The target was a PH domain-containing protein from a Thermoleophilaceae bacterium.

Target sequence: MDTRTVLGELGDLVEESEEVLDMAAGINAGHDGVIVVTDRRLVFIAPRRKLSLRHDKVTSVEVKGRRLGTRIVVSLPEGRTTFSGIRQRHANDLAELVRERTPAAG

Starting antibody Fv, numbered sequentially along each chain: VH: EVQLVESGGGLVKPGGSLKLSCAVSGFTFSKYAMSWIRQTPENRLEWVASIDDEGDDTYYPDSVKGRFTISRDNAKNTLFLQMSSLGSEDTAMYYCARWLNLRGFPPSLGVFQYWGPGTSVTVSS VL: DVQMTQSTSSLSASLGDRVTISCRASQDVLTLVNWYQQKPGGTVKLLIYYAKILRSGVPSRFSGRGSGTDFSLTITNLEREDIATYFCQQGYDSPWTFGGGTKLEIK

Predicted starting complex, target first:
Amino acid sequence: MDTRTVLGELGDLVEESEEVLDMAAGINAGHDGVIVVTDRRLVFIAPRRKLSLRHDKVTSVEVKGRRLGTRIVVSLPEGRTTFSGIRQRHANDLAELVRERTPAAG
Amino acid sequence: EVQLVESGGGLVKPGGSLKLSCAVSGFTFSKYAMSWIRQTPENRLEWVASIDDEGDDTYYPDSVKGRFTISRDNAKNTLFLQMSSLGSEDTAMYYCARWLNLRGFPPSLGVFQYWGPGTSVTVSS
Amino acid sequence: DVQMTQSTSSLSASLGDRVTISCRASQDVLTLVNWYQQKPGGTVKLLIYYAKILRSGVPSRFSGRGSGTDFSLTITNLEREDIATYFCQQGYDSPWTFGGGTKLEIK
């Protein structure tokens, strides 16, 4: 996966006045891509996979595992999804940004 | 509010040294990669150094490599640029800048989100 | 090194006009071009990143486009506060190089 090509698609996904806060290389559903946290949602972009999770729909965000096994587990009312391939410190930083913007964090 | 405040600029003779500082506030400094960018008297913008969030990796263009050293003190929320062997081509306004983070793919792609007001460096006989 | 060229160094326009500032890269940089504004006596501010993403707080009358080697910044309904120098910058490959700037003045 070429991160530069994937980032080129970001302009088609972000909405007016939406701000990108942080990004990291990662894996979702076996696809290598970029995890993007905005002020509104968590987005995953890969050549053949796109995912958009609004912060206000997220029920929990957990960082599990260590070192090579670090995962971000994002839960929603309809299920959950997992991001991997991220250093634990960076996973914690991304998860914190999402938690700060979820209603359950209150 | 994100704030970046540079200091340490001034007049220096050719061959001299100078250390610039950038005090940051309004964000968690240790989470962000940082850069120094300079603007010459001809108004050209030139990237001169970058450092990752932990301070482990540094990057320089050939024009300053070996003469400039970027560093950071995350406990004191301060970015530094140590400059040596200064020549007239180093005369510029020096800006501290915060990157838009992209993690796990160094070198990071260059998007300079926030810039300070700059500190002036003049190299003159 | 990737060279970024803004062939127009100075541009005069009237209030309310639509202006377009061009930037050319010496090689394919995909969409990884950013635009910055520097008002007289002021610091540099990011306006647009990755060719067309408008930074939060930037008026919608600013827009960017381009891919590959040819890029542009468009300002519609030109206002007096838009008096500034505009710089493009490629984020594709180190060293992160800038265009020479286009100074916009209002007649």
């Amino acid at each position: 996966m070429d991160t530069r090509t994937v980032l080129g698609e970001l302009g088609d996904l972000v909405e007016e006045s939406e701000e990108v806060l942080d990004m990291a290389a990662g894996i979702n559903a076996g696809h290598d891509g970029v995890i993007v946290v905005t002020d509104r949602r968590l987005v995953f972009i890969a050549p053949r996979r796109k995912l958009s999770l609004r912060h206000d729909k997220v029920t929990s965000v957990e960082v599990k595992g260590r070192r090579l096994g670090t995962r971000i587990v994002v839960s929603l009312p309809e299920g959950r999804t997992t991001f991997s391939g991220i250093r634990q410190r960076h996973a914690n930083d991304l998860a914190e940004l999402v938690r700060e913007r979820t209603p359950a964090a209150g | 509010e994100v704030q970046l405040v540079e200091s340490g600029g001034g007049l220096v003779k050719p061959g001299g040294s100078l250390k610039l500082s950038c005090a940051v506030s309004g964000f968690t400094f240790s989470k962000y990669a940082m850069s120094w960018i300079r603007q010459t008297p001809e108004n050209r913008l030139e990237w001169v150094a970058s450092i990752d969030d932990e301070g482990d990796d540094t990057y320089y263009p050939d024009s300053v490599k070996g003469r400039f050293t970027i560093s950071r003190d995350n406990a004191k929320n301060t970015l530094f640029l140590q400059m040596s062997s200064l020549g007239s081509e180093d005369t510029a306004m020096y800006y501290c800048a915060r990157w838009l983070n992209l993690r796990g793919f160094p070198p990071s792609l260059g998007v300079f989100q926030y810039w300070g007001p700059g500190t002036s460096v003049t190299v003159s006989s | 090194d990737v060279q970024m060229t803004q062939s127009t160094s100075s541009l005069s326009a009237s209030l309310g006009d639509r202006v377009t500032i061009s930037c050319r890269a010496s090689q394919d940089v995909l969409t990884l071009v950013n635009w910055y504004q520097q008002k007289p006596g002021g610091t540099v501010k990011l306006l647009i990143y990755y060719a067309k993403i408008l930074r939060s707080g930037v008026p919608s009358r600013f827009s960017g486009r381009g891919s590959g080697t040819d890029f542009s910044l468009t300002i519609t309904n030109l206002e007096r506060e838009d008096i500034a120098t505009y710089f493009c910058q490629q984020g594709y490959d180190s060293p992160w190089t800038f265009g020479g700037g286009t100074k916009l003045e209002i007649k």

All structures described here were computed models, and the binding outcomes were predicted from them rather than measured.

The first variant, heavy S30E with light Y92L, ranked lower than the starting design. Light Y92 had packed against target R4 and hydrogen-bonded to it through its backbone, whereas leucine kept only the packing. Light L30 and L32 also lost contact with that arginine. Heavy position 30 merely grazed target R89 with either side chain, so a looser fit around target R4 seemed the likelier cause.

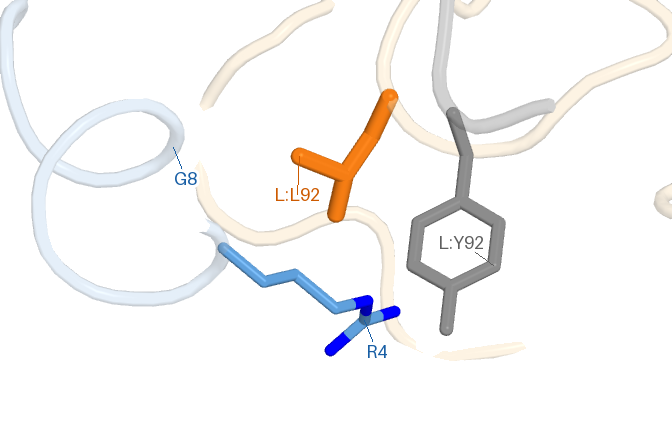
Light Y92L is shown beside target R4 and G8, with the old side chain in gray, the new one in orange and target residues in blue. Only one of the repeated predictions is pictured each time, with dashes for its possible hydrogen bonds; the discussion ignores those that don't recur across predictions.

With heavy K31T/L100V/R103L, predicted binding was far weaker, and no reliable complex emerged. Heavy R103 had formed salt bridges with target D22 and D93, heavy K31 had paired with target E96, and heavy L100 had rested on target V20 and M23. Withdrawing positive charge from this acidic surface probably mattered, although the shorter valine could also have contributed.

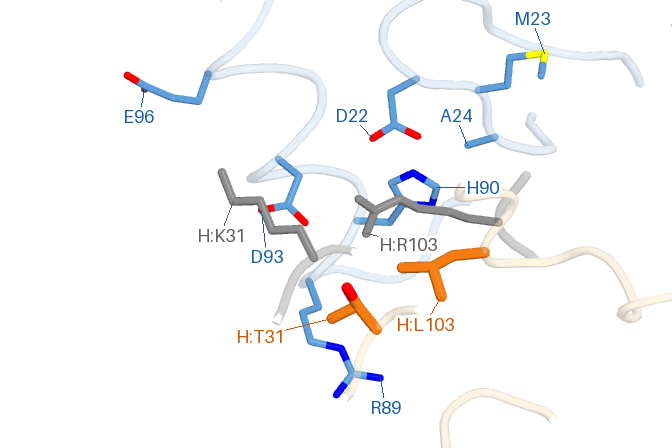
Heavy R103L and K31T are shown with target D22, M23, A24, R89, H90, D93 and E96.

Heavy K31R with light Y49F/I53E underperformed badly in silico, leaving the binding mode uncertain. The arginine preserved a charge and the phenylalanine a ring, but light I53 had lain against target L10, G11 and V14. A carboxylate would plausibly be costly to bury on that nonpolar patch, though it was not tested alone.

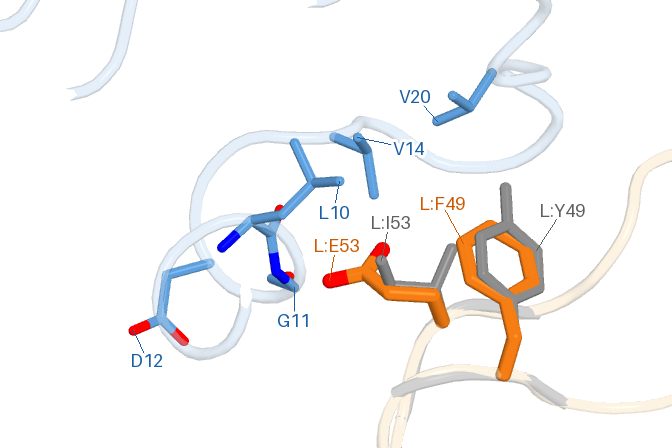
Light I53E and Y49F are overlaid on the earlier design's pose, near target L10, G11, D12, V14 and V20.

Combining heavy E54D with light I53R/Y92L sharply decreased predicted affinity. The variant could not be placed with confidence, so only the former contacts offered clues. It shortened the heavy-chain side chain that had reached target R87 and R89, put a charge opposite target L10 and V14, and removed the light-chain tyrosine beside target R4. Any of these could have contributed.

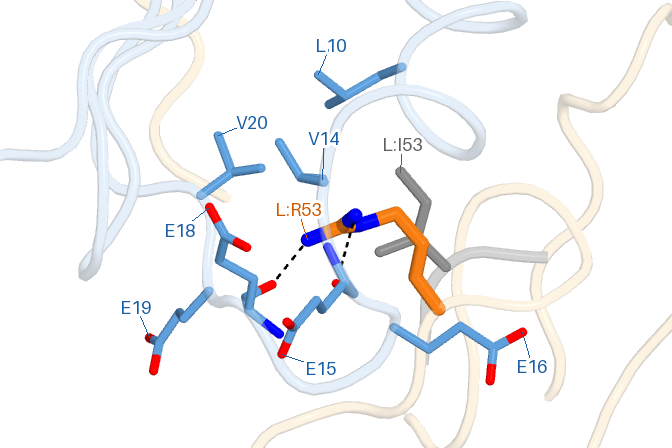
Light I53R is shown with target L10, V14, E15, E16, E18, E19 and V20.

Heavy L109F/Y114H with light Y49G was expected to hurt binding greatly and gave no dependable pose. Heavy L109 had packed against target R4 and L7, and light Y49 against target V20, while heavy Y114 had only brushed target E19. Phenylalanine may have crowded the first site and glycine left a gap at the second.

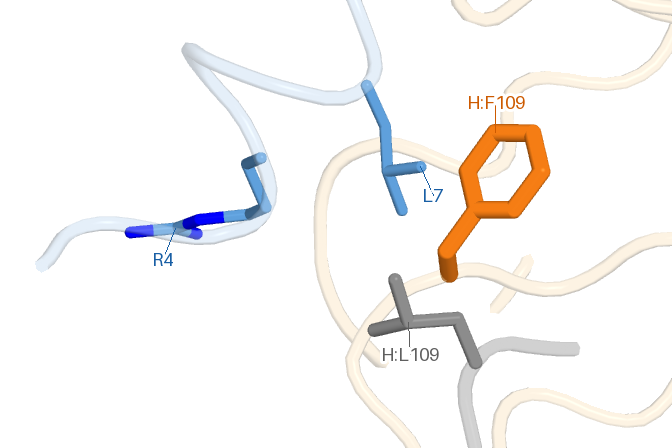
Heavy L109F is shown beside target R4 and L7.

The pairing of heavy G104A with light I53L ranked far lower than the starting design. Glycine had scarcely reached target H90, whereas alanine pressed against target A24. The leucine retained target L10 and V14 but lost G11, and elsewhere heavy E54 lost its salt bridge to target R87. Because glycine permits backbone shapes that other residues disfavor, even an added methyl group may have disturbed CDR-H3.

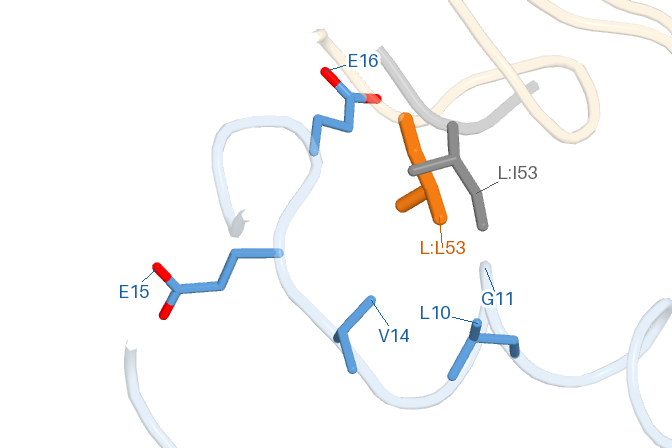
Light I53L is shown with target L10, G11, V14, E15 and E16.

Heavy E54Q/Q113Y outperformed the starting design in silico and became the best design so far. Heavy Q54 gave up the salt bridges to target R87 and R89 but still packed against R89, while heavy position 113 exchanged a marginal contact with target V20 for one with E19. Light L30 and L32 gained packing on target T5 and L7, respectively, although light Y50 lost target L10. Exposed salt bridges often barely repay the cost of shedding water, which may explain why these were dispensable. Neither substitution could be credited alone, and both were carried forward.

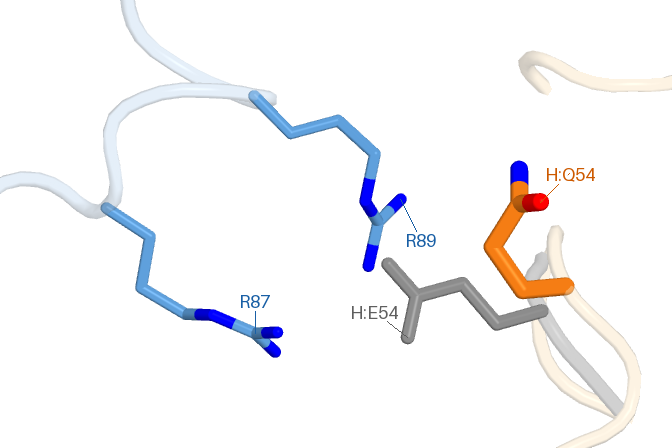
Heavy E54Q is shown beside target R87 and R89.

On that background, heavy W99V/R103K/F105Y increased predicted affinity. Heavy K103 preserved the salt bridges to target D22 and D93 and the backbone hydrogen bonds to target M23 and A25, without arginine's close approach to the positively charged target R89. Heavy Y105 stayed against target T3 and R4, lost packing on A25 and V34, and added a hydrogen bond to D2. Heavy position 99 had no persistent contact before or after. Reduced repulsion and the new polar contact may have outweighed the losses, which included a backbone hydrogen bond between heavy N101 and target M23. All three substitutions joined the best design so far.

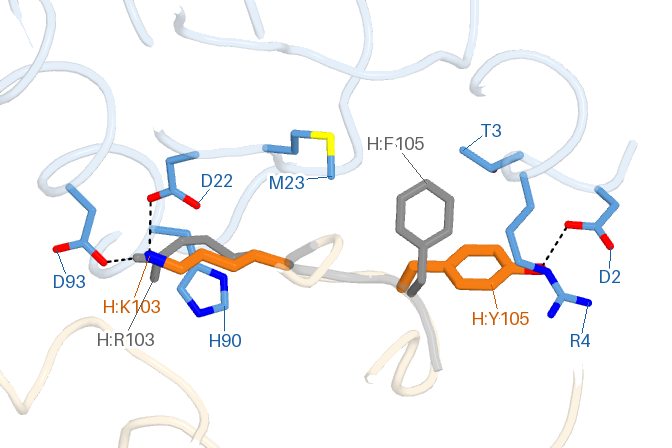
Heavy R103K and F105Y are shown with target D2, T3, R4, D22, M23, H90 and D93.

Adding heavy G104P and light I53L weakened predicted binding. Leucine reproduced isoleucine's contacts with target L10, G11 and V14. Proline packed against target R87, where glycine had only skimmed target A25 and H90, and the adjacent heavy K103 lost its packing on target D22. This suggested that the rigid proline had distorted the loop.

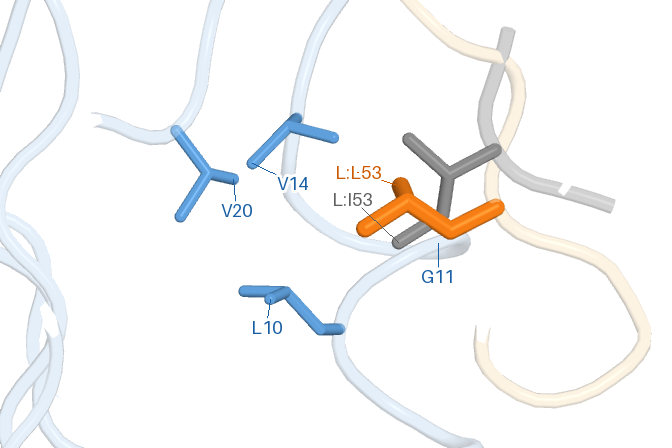
Light I53L is shown with target L10, G11, V14 and V20.

Heavy Y32V with light S56N left predicted affinity essentially unchanged and was not retained. Heavy position 32 lost a faint contact with target L21, and light position 56 moved from target E19 to S17. Both sites appeared peripheral enough to tolerate these changes.

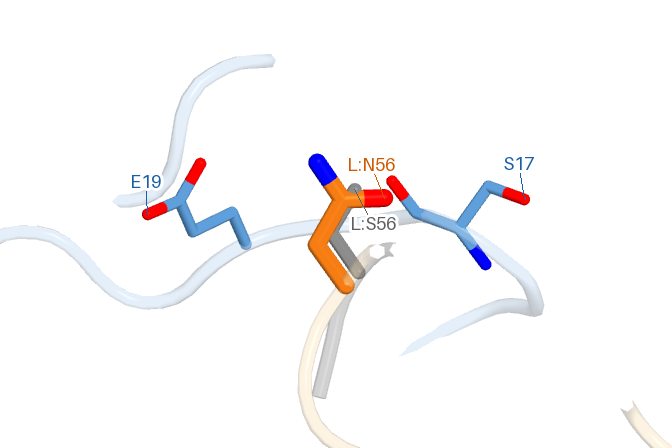
Light S56N is shown beside target S17 and E19.

Heavy D53S/Q54D/G104P ranked far lower than the best design so far. The pose shifted, and none of the new residues held a stable contact. Target R89 lost both its salt bridge with heavy D53 and its packing with heavy Q54, while heavy L100 came away from target V20. Releasing CDR-H2 while stiffening CDR-H3 may have unseated the antibody.

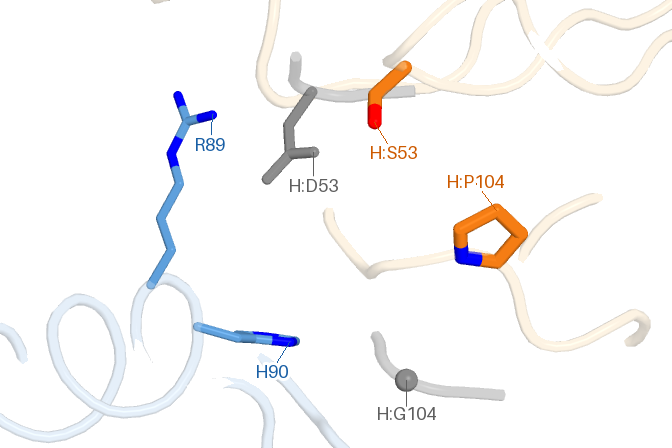
Heavy D53S and G104P are shown with target R89 and H90.

Heavy Q54D with light I53L ranked about level with the best design so far, which was kept. Aspartate only grazed target R87 and R89, and leucine's packing narrowed to target V14. New hydrogen bonds, from heavy D53 to target H90 and from light Y49 to the backbone of target V20, may have compensated.

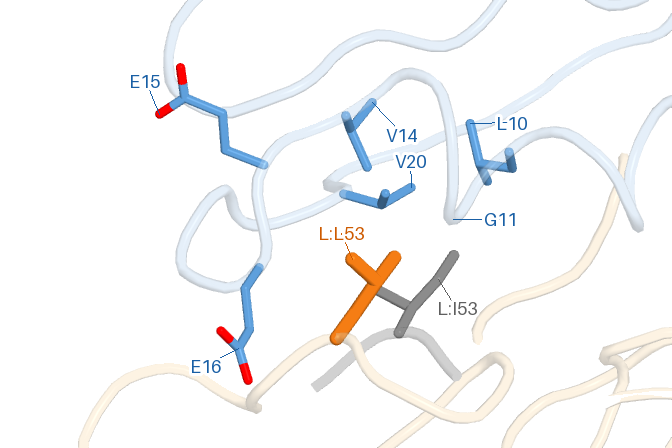
Light I53L is shown with target L10, G11, V14, E15, E16 and V20.

For heavy Q54D/G104P with light I53L, predicted affinity decreased steeply. Proline made only glancing contact with target A25, heavy K103 again lost its packing on target D22, and heavy D53 lost its salt bridge to target R89. This variant differed from the preceding one only by heavy G104P, which identified proline as the damaging change in this background, probably through its restriction of the backbone.

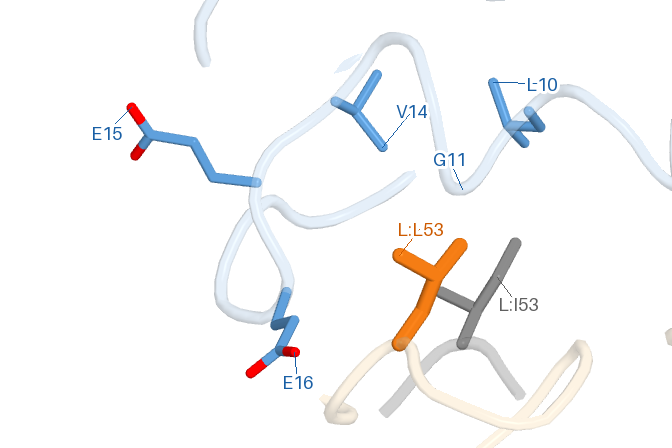
Light I53L is shown among target L10, G11, V14, E15 and E16.

Heavy K31F with light K52S/Y92E underperformed by a wide margin in silico, and no trustworthy pose was obtained. The substitutions removed the lysines that had paired with target E96 and D12, along with the ring that had packed against target R4. Losing two positive charges and adding a negative one probably suited this largely acidic site poorly.

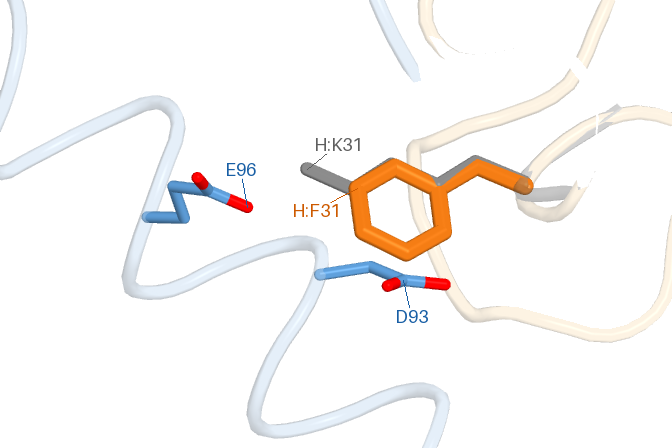
Heavy K31F is overlaid on the earlier design's pose, beside target D93 and E96.

Heavy K31H/N101I was expected neither to help nor to hurt appreciably and was not adopted. Histidine kept the packing on target D93 and replaced the salt bridge to target E96 with a hydrogen bond, suggesting that a polar partner could suffice there. Heavy position 101 remained in only slight contact with target M23.

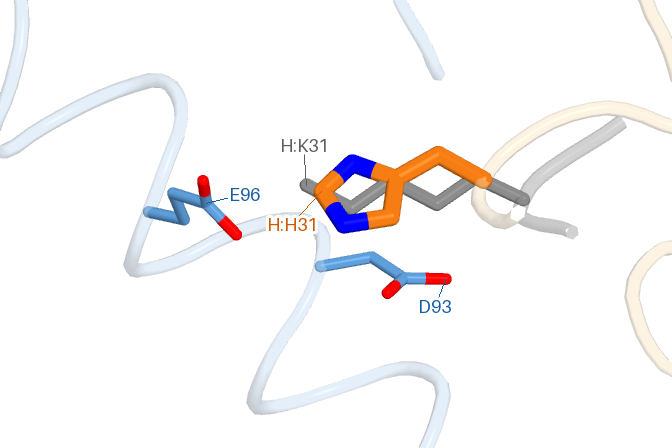
Heavy K31H is shown beside target D93 and E96.

The best design overall carried heavy E54Q/W99V/R103K/F105Y/Q113Y and an unchanged light chain. It ranked far higher than the starting design, and its interface was predicted with confidence.

Final sequence: VH: EVQLVESGGGLVKPGGSLKLSCAVSGFTFSKYAMSWIRQTPENRLEWVASIDDQGDDTYYPDSVKGRFTISRDNAKNTLFLQMSSLGSEDTAMYYCARVLNLKGYPPSLGVFYYWGPGTSVTVSS VL: DVQMTQSTSSLSASLGDRVTISCRASQDVLTLVNWYQQKPGGTVKLLIYYAKILRSGVPSRFSGRGSGTDFSLTITNLEREDIATYFCQQGYDSPWTFGGGTKLEIK

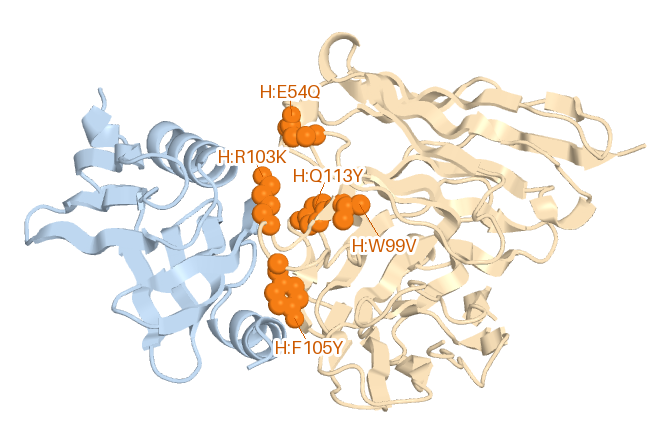
The whole final complex is shown with the target in pale blue, the binder in pale orange and the side chains that differ from the start as orange spheres.

Taken together, the predictions favored a binder that laid CDR-H3 along the target strand from D22 to A25, with backbone hydrogen bonds from heavy position 103 and nonpolar packing from heavy L100 and L102. Lysine at heavy 103 reached target D22 and D93 while avoiding R89, and glycine was preferred at heavy 104. Other target acids were met by positive or hydrogen-bonding side chains: E96 by lysine or histidine at heavy 31, D12 by light K52, D2 by heavy Y105 and, in the final model, E19 by heavy Y113. Heavy D53 paired with target R89, whereas heavy 54 needed no charge.

On the light chain, the models favored an aliphatic residue at position 53 against target L10 and V14, with light Y49 on target V20 and light L30, L32 and Y92 around target R4. The clearest change to avoid was proline at heavy 104. Predicted binding also suffered in variants with a charge at light 53, a replacement for light Y92, or a nonpolar residue at heavy 31 or 103, although each of these was seen only alongside other substitutions.